The target is a DUF995 domain-containing protein from Rhodobacterales.

Target sequence: MKLISAVSLFLLSTLPGMASEPLGQKGFHELTKGRTFTFSLNGEFYGAETYLSGNRVIWQRQSGECLPGHWYAQGKHICFIYENQPDPVCWEVYAEENGLRVVSTSGTATELEELSRDAAPLACHQEYLGS

Its binding site is a surface of strands bordered by loops and helices, mixing hydrophobic patches with charged side chains. The binder is an antibody Fv.

Starting design: VH: EVKLVESGGGLVQPGGSLRLSCATSGFTFSNYAMAWVRQPPGKALEWLAFILAKKYGETTDYSASVKGRFTISRDNSQSILYLQMNTLRAEDSATYYCARVYPFTLSAEYWGQGTLVTVSA VL: QVLMTQTPLSLPVSLGDQASISCRSSQSLDLFYGLKLLEWYLQKPGQSPKLLIYKVSNRFSGVPDRFSGSGSGTDFTLKISRVEAEDLGVYYCFQTILDPVTFGGGTKLEIK

All structures and outcomes here are computed predictions, untested by experiment. Numbering is sequential along each chain. Binder residues are marked HC (heavy chain) or LC (light chain), and unmarked residues belong to the target. Each variant is compared with the parent sequence, the best design so far.

The first variant has tryptophan in place of HC Tyr56, serine in place of HC Gly57, leucine in place of HC Phe104 and valine in place of LC Ile97. These changes render the binder far less potent in the prediction. In the parent, HC Phe104 of CDR-H3 lies against Arg56, Ile58, Pro68 and His70, while HC Tyr56 meets Ile81 and LC Ile97 meets Leu52. The variant cannot be placed reliably, so no single change can be blamed.

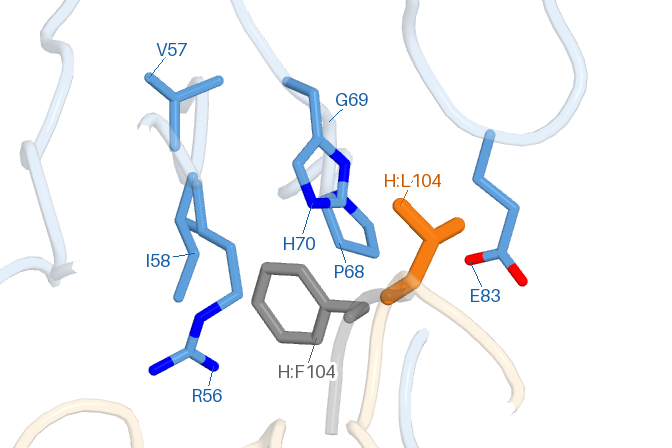
Leucine (orange) in place of HC Phe104 (gray), with target residues including Arg56, Pro68 and His70 in blue. Throughout, dashed lines are the polar contacts of just the one model drawn; the text goes by what most predictions agree on, which may be fewer bonds.

Applied to the parent sequence, asparagine in place of LC Lys55 is predicted to be binding-neutral. This CDR-L2 position grazes Ser131 before and Glu127 after, which suggests that it contributes little in this pose.

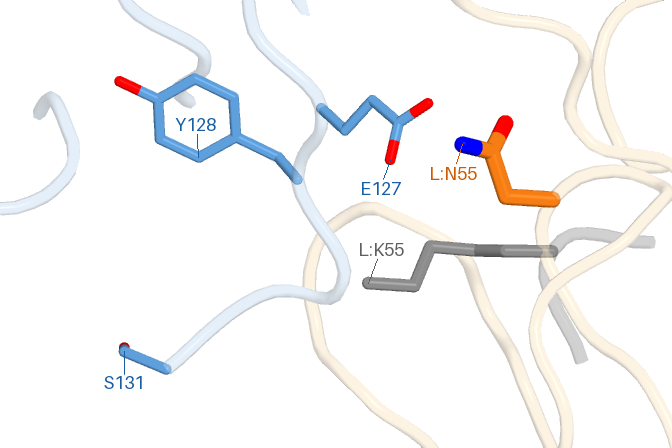
Asparagine in place of LC Lys55, near Glu127, Tyr128 and Ser131.

Isoleucine in place of LC Leu35 appears to improve modelled binding, and is kept. This CDR-L1 residue retains Tyr128 and adds Ile58, while HC Phe104 also reaches Tyr128. The two side chains are equal in size, so branching nearer the backbone probably fits this hydrophobic patch better.

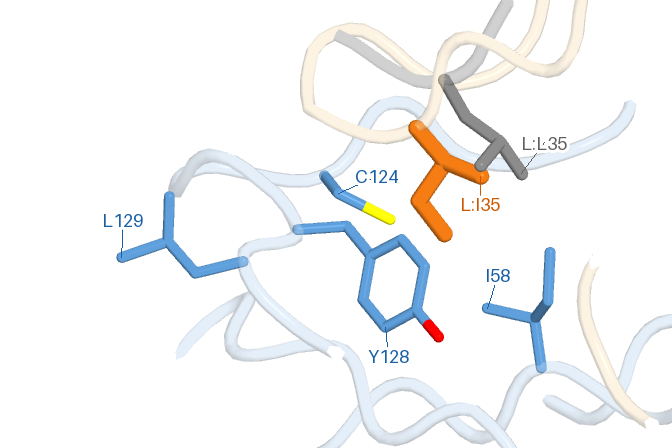
Isoleucine in place of LC Leu35, near Ile58 and Tyr128.

With lysine in place of LC Tyr33, tyrosine in place of LC Ile35, glycine in place of LC Leu37 and leucine in place of LC Ile97, predicted binding stays level. LC Lys33 only brushes Cys124, where tyrosine packed, and LC Tyr35 holds Ile58 but loses Tyr128. As the pose shifts, HC Tyr102 gains a hydrogen bond to Glu83 and HC Asp61 loses its salt bridge to Lys33, perhaps an even trade. The parent stands.

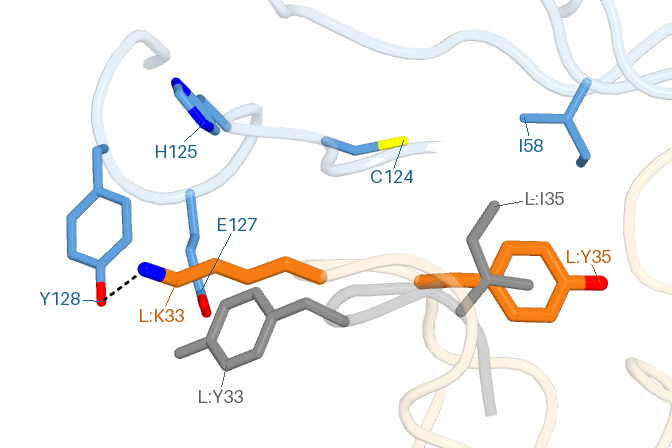
Lysine in place of LC Tyr33 and tyrosine in place of LC Ile35, near Ile58, Cys124 and Tyr128.

The variant with aspartate in place of HC Thr105, modelled on the target, is seemingly no different as a binder and is set aside. Threonine made no lasting contact, and aspartate only skims Arg56 despite its opposite charge. Neighboring HC Phe104 exchanges Arg56 and Pro68 for Gly69.

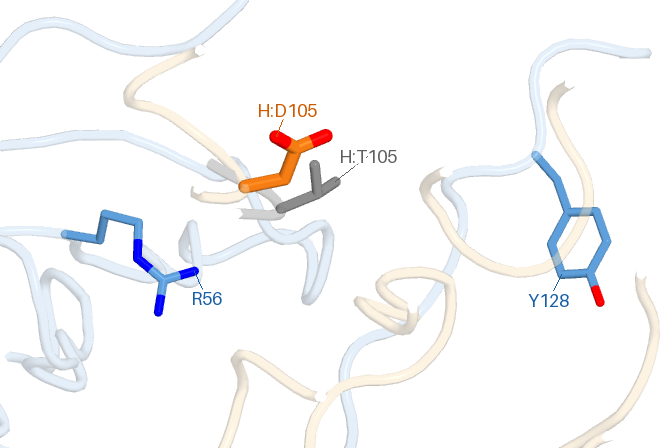
Aspartate in place of HC Thr105, near Arg56 and Tyr128.

For aspartate in place of HC Asn31, leucine in place of HC Pro103 and glutamate in place of LC Tyr33, predicted binding is higher, and all three carry forward. HC Leu103 keeps proline's contacts with His70 and extends to Ile81, plausibly burying more hydrophobic surface. HC Asp31 stays off the interface, and LC Glu33 loosens the Cys124 contact. The pose also shifts, bringing HC Phe50 onto His70 and HC Tyr102 onto Glu83, so the credit cannot be assigned.

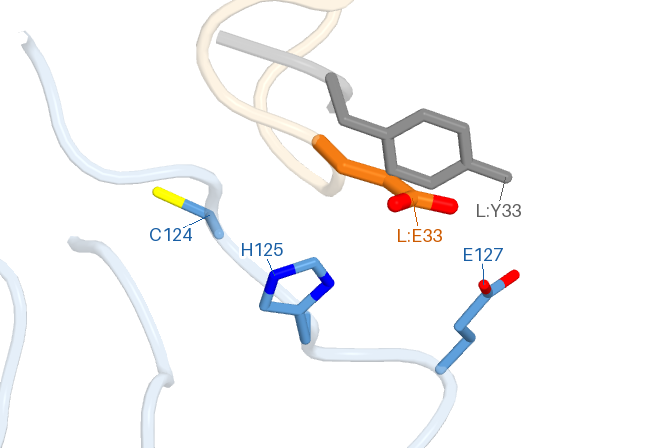
Glutamate in place of LC Tyr33, near Cys124, His125 and Glu127.

Alanine in place of HC Leu52, serine in place of HC Gly57 and isoleucine in place of LC Leu31 render the binder more potent in the model, and join the parent sequence. In CDR-H2, HC Ser57 hydrogen-bonds to the Ala73 backbone, where glycine had no stable partner, while HC Ala52 stays marginal to His70. LC Ile31 turns glancing loop contacts into packing against Pro121. Either new contact may help.

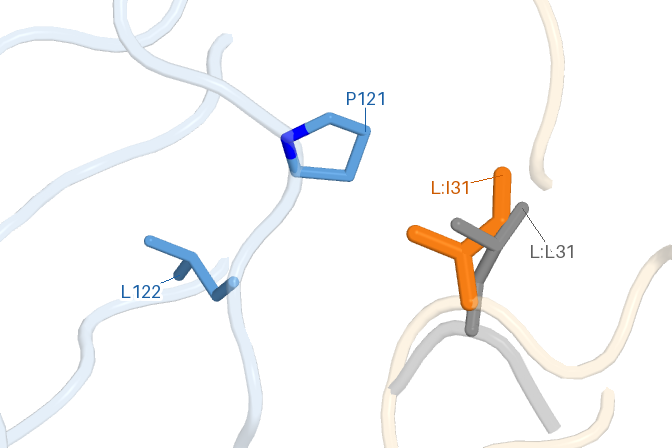
Isoleucine in place of LC Leu31, near Pro121 and Leu122.

Applied together, asparagine in place of HC Phe50, glutamine in place of HC Phe104 and lysine in place of LC Thr96 strongly disfavor predicted binding. HC Asn50 gains a hydrogen bond to the Gly54 backbone but loses His70. HC Gln104 gives up Ile81, Tyr82 and Glu83. LC Lys96 keeps only the backbone hydrogen bond to Arg56 and brings a like charge near it. The amides probably cannot replace broad aromatic packing.

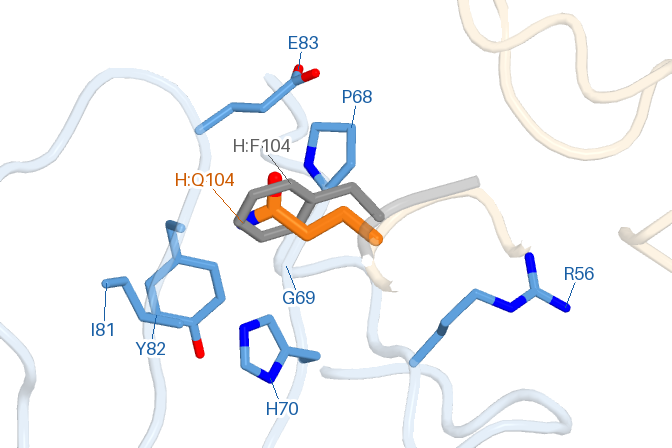
Glutamine in place of HC Phe104, near Gly69, His70 and Ile81.

Glutamate in place of HC Tyr56, asparagine in place of HC Phe104 and methionine in place of LC Ile35 appear to impair computed binding severely. HC Glu56 loses Ile81, HC Asn104 makes only a backbone hydrogen bond to Arg56, and LC Met35 keeps Pro68 but releases Ile58 and Cys66. Thinner packing across these positions is the likely cost.

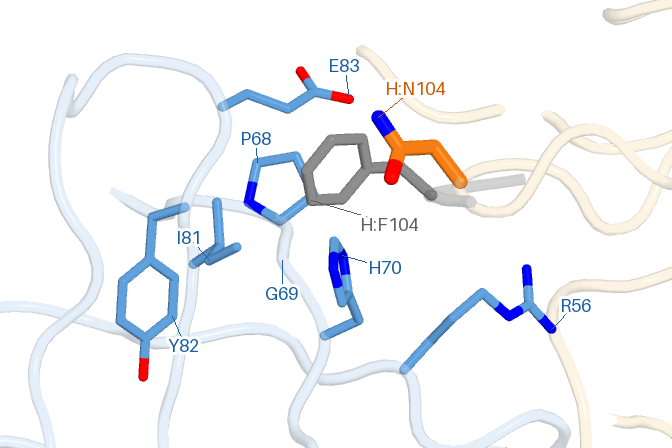
Asparagine in place of HC Phe104, near Arg56, His70 and Ile81.

With arginine in place of HC Phe104, valine in place of HC Thr105, tryptophan in place of LC Phe32 and leucine in place of LC Asp99, predicted binding falls steeply. No dependable pose emerges to explain it. LC Phe32 had nestled among Thr50, Ile58, Leu122 and Cys124, where tryptophan might be too bulky, and HC Arg104 might be repelled by Arg56.

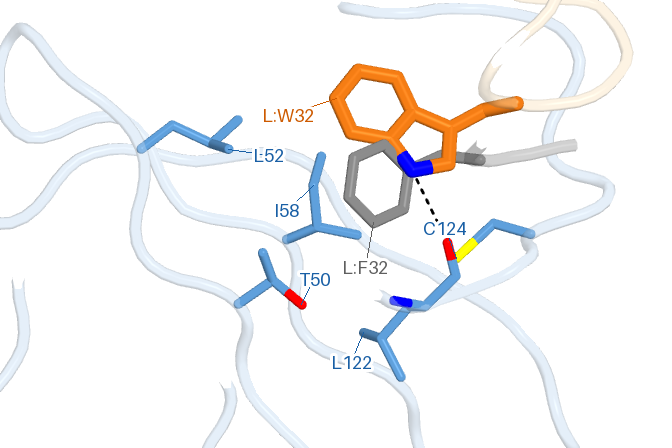
Tryptophan in place of LC Phe32, near Thr50, Ile58 and Cys124.

The variant with phenylalanine in place of HC Tyr56, serine in place of HC Leu103 and leucine in place of LC Phe32 is, as modelled, seemingly a weaker binder. HC Phe56 trades Tyr72 for His70, HC Ser103 swaps packing for backbone hydrogen bonds, and the smaller LC Leu32 loses Cys124. The pose moves and separates HC Ser57 from Ala73, which may add to the loss.

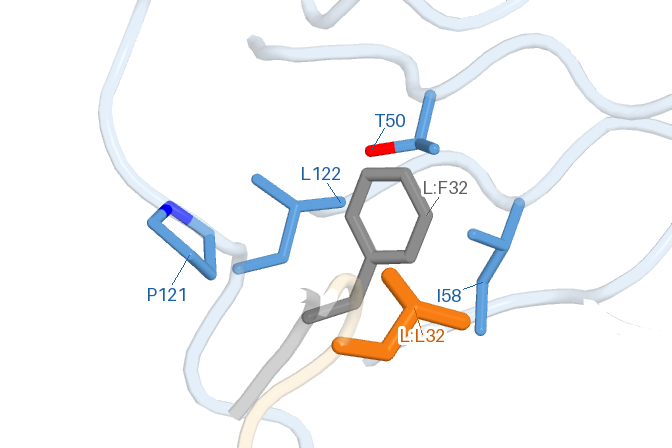
Leucine in place of LC Phe32, near Thr50, Ile58 and Leu122, with the old binder laid onto the new pose.

For glutamine in place of HC Ala52, glutamine in place of HC Thr105 and valine in place of LC Ile97, expected binding is lower. HC Gln52 gains packing against His70 and a hydrogen bond to the Trp71 backbone, while the other two remain peripheral. Some packing on Glu83 and His125 disappears elsewhere, but the contacts do not clearly explain the result.

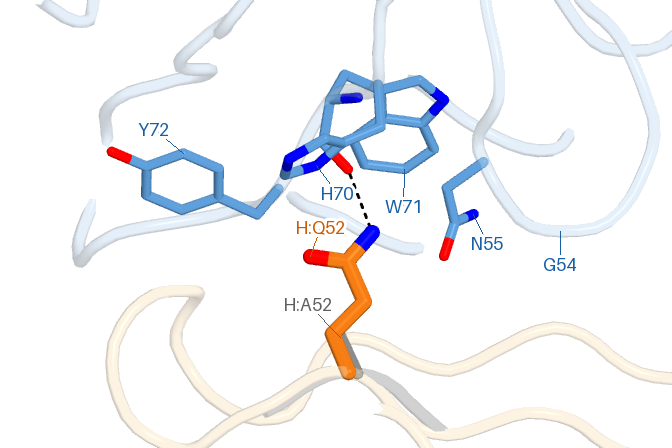
Glutamine in place of HC Ala52, near His70 and Trp71.

Aspartate in place of HC Thr105, tryptophan in place of LC Ile35 and aspartate in place of LC Leu37 leave predicted potency about the same, and are not kept. Neither aspartate engages Arg56 firmly. LC Trp35 loses Cys66 but still covers Ile58 and Pro68, suggesting room for a large ring.

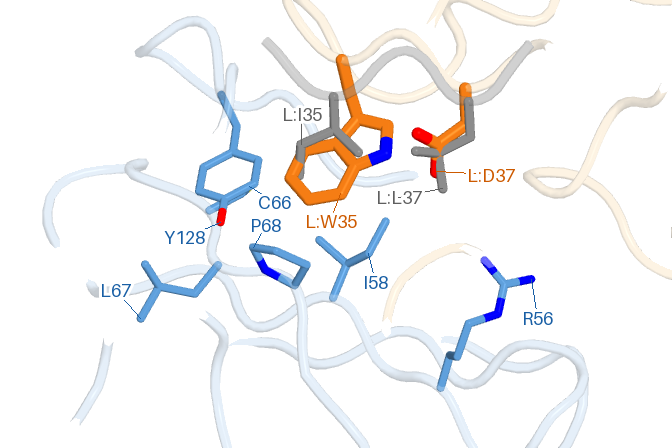
Tryptophan in place of LC Ile35 and aspartate in place of LC Leu37, near Arg56, Ile58 and Pro68.

Applied to the parent sequence, valine in place of HC Ser57, alanine in place of HC Thr59 and arginine in place of LC Asp99 greatly disfavor computed binding. In the parent, HC Ser57 bonds to Ala73, HC Thr59 rests against Gln25, Trp71 and Tyr72, and LC Asp99 bonds to Ser53. Losing both hydroxyls or placing a positive charge near Lys33 could hurt, but the variant's pose is too uncertain to tell.

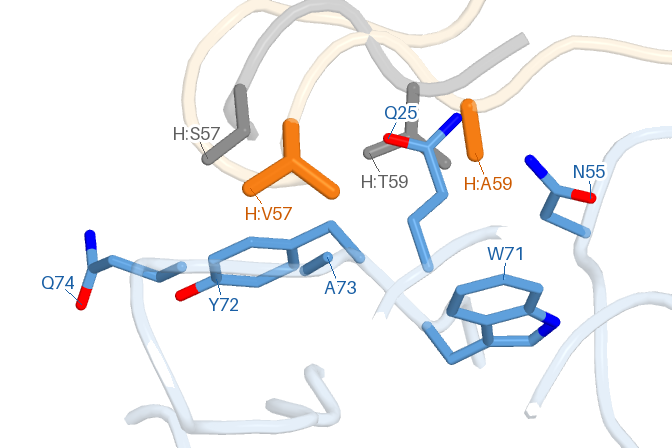
Valine in place of HC Ser57 and alanine in place of HC Thr59, laid onto the earlier pose near Gln25, Trp71 and Ala73.

Glutamate in place of HC Lys54, aspartate in place of HC Thr105, tyrosine in place of LC Leu37 and isoleucine in place of LC Asp99 appear to improve predicted binding, and are kept. In CDR-L3, LC Ile99 exchanges the Ser53 hydrogen bond for packing against Lys33 and Leu52, whose hydrocarbon portions may suit it. HC Glu54 remains off the interface, and HC Asp105 and LC Tyr37 touch only lightly. HC Phe104 regains Pro68 and its backbone bond to Arg56, so the benefit may be partly indirect.

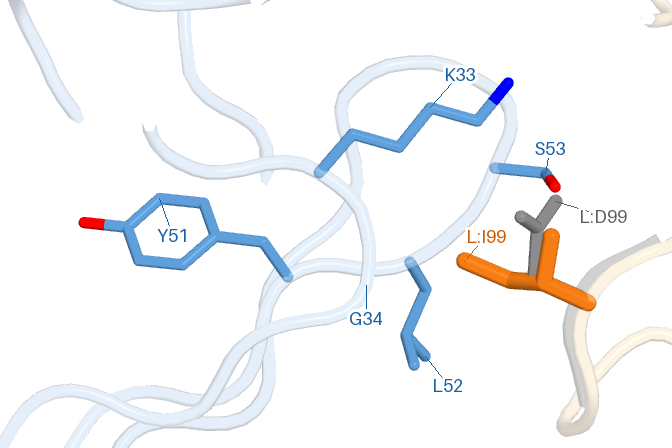
Isoleucine in place of LC Asp99, near Lys33, Leu52 and Ser53.

This variant is the best overall, with a confidently modelled interface and far better predicted binding than the start.

Final design: VH: EVKLVESGGGLVQPGGSLRLSCATSGFTFSDYAMAWVRQPPGKALEWLAFIAAEKYSETTDYSASVKGRFTISRDNSQSILYLQMNTLRAEDSATYYCARVYLFDLSAEYWGQGTLVTVSA VL: QVLMTQTPLSLPVSLGDQASISCRSSQSLDIFEGIKYLEWYLQKPGQSPKLLIYKVSNRFSGVPDRFSGSGSGTDFTLKISRVEAEDLGVYYCFQTILIPVTFGGGTKLEIK

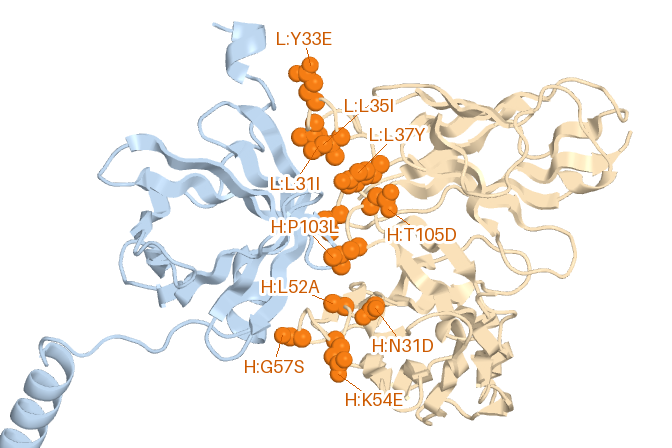
The final complex, with the target pale blue, the binder pale orange and side chains that differ from the start as orange spheres.

The predictions favor aromatic rings on the target's strands: HC Phe104 across Pro68, Gly69 and Ile81, HC Phe50 on His70, HC Tyr56 on Tyr72 and Ile81, and LC Phe32 on Thr50 and Ile58. Every variant replacing one of these fares worse, though always alongside other changes. Around them, the predictions favor branched hydrophobic residues at HC 103 and LC 31, 35 and 99, of which only LC Ile35 is tested alone.

The favored polar contacts pair HC Ser57 and HC Thr59 with the Ala73 backbone, HC Asp61 with Lys33, LC Thr96 with Arg56, and HC Tyr102 and LC Lys55 with Glu83. The modelling argues against making the aromatic positions smaller or polar and, more tentatively, against removing those CDR-H2 hydroxyls or adding positive charge beside Arg56 or Lys33.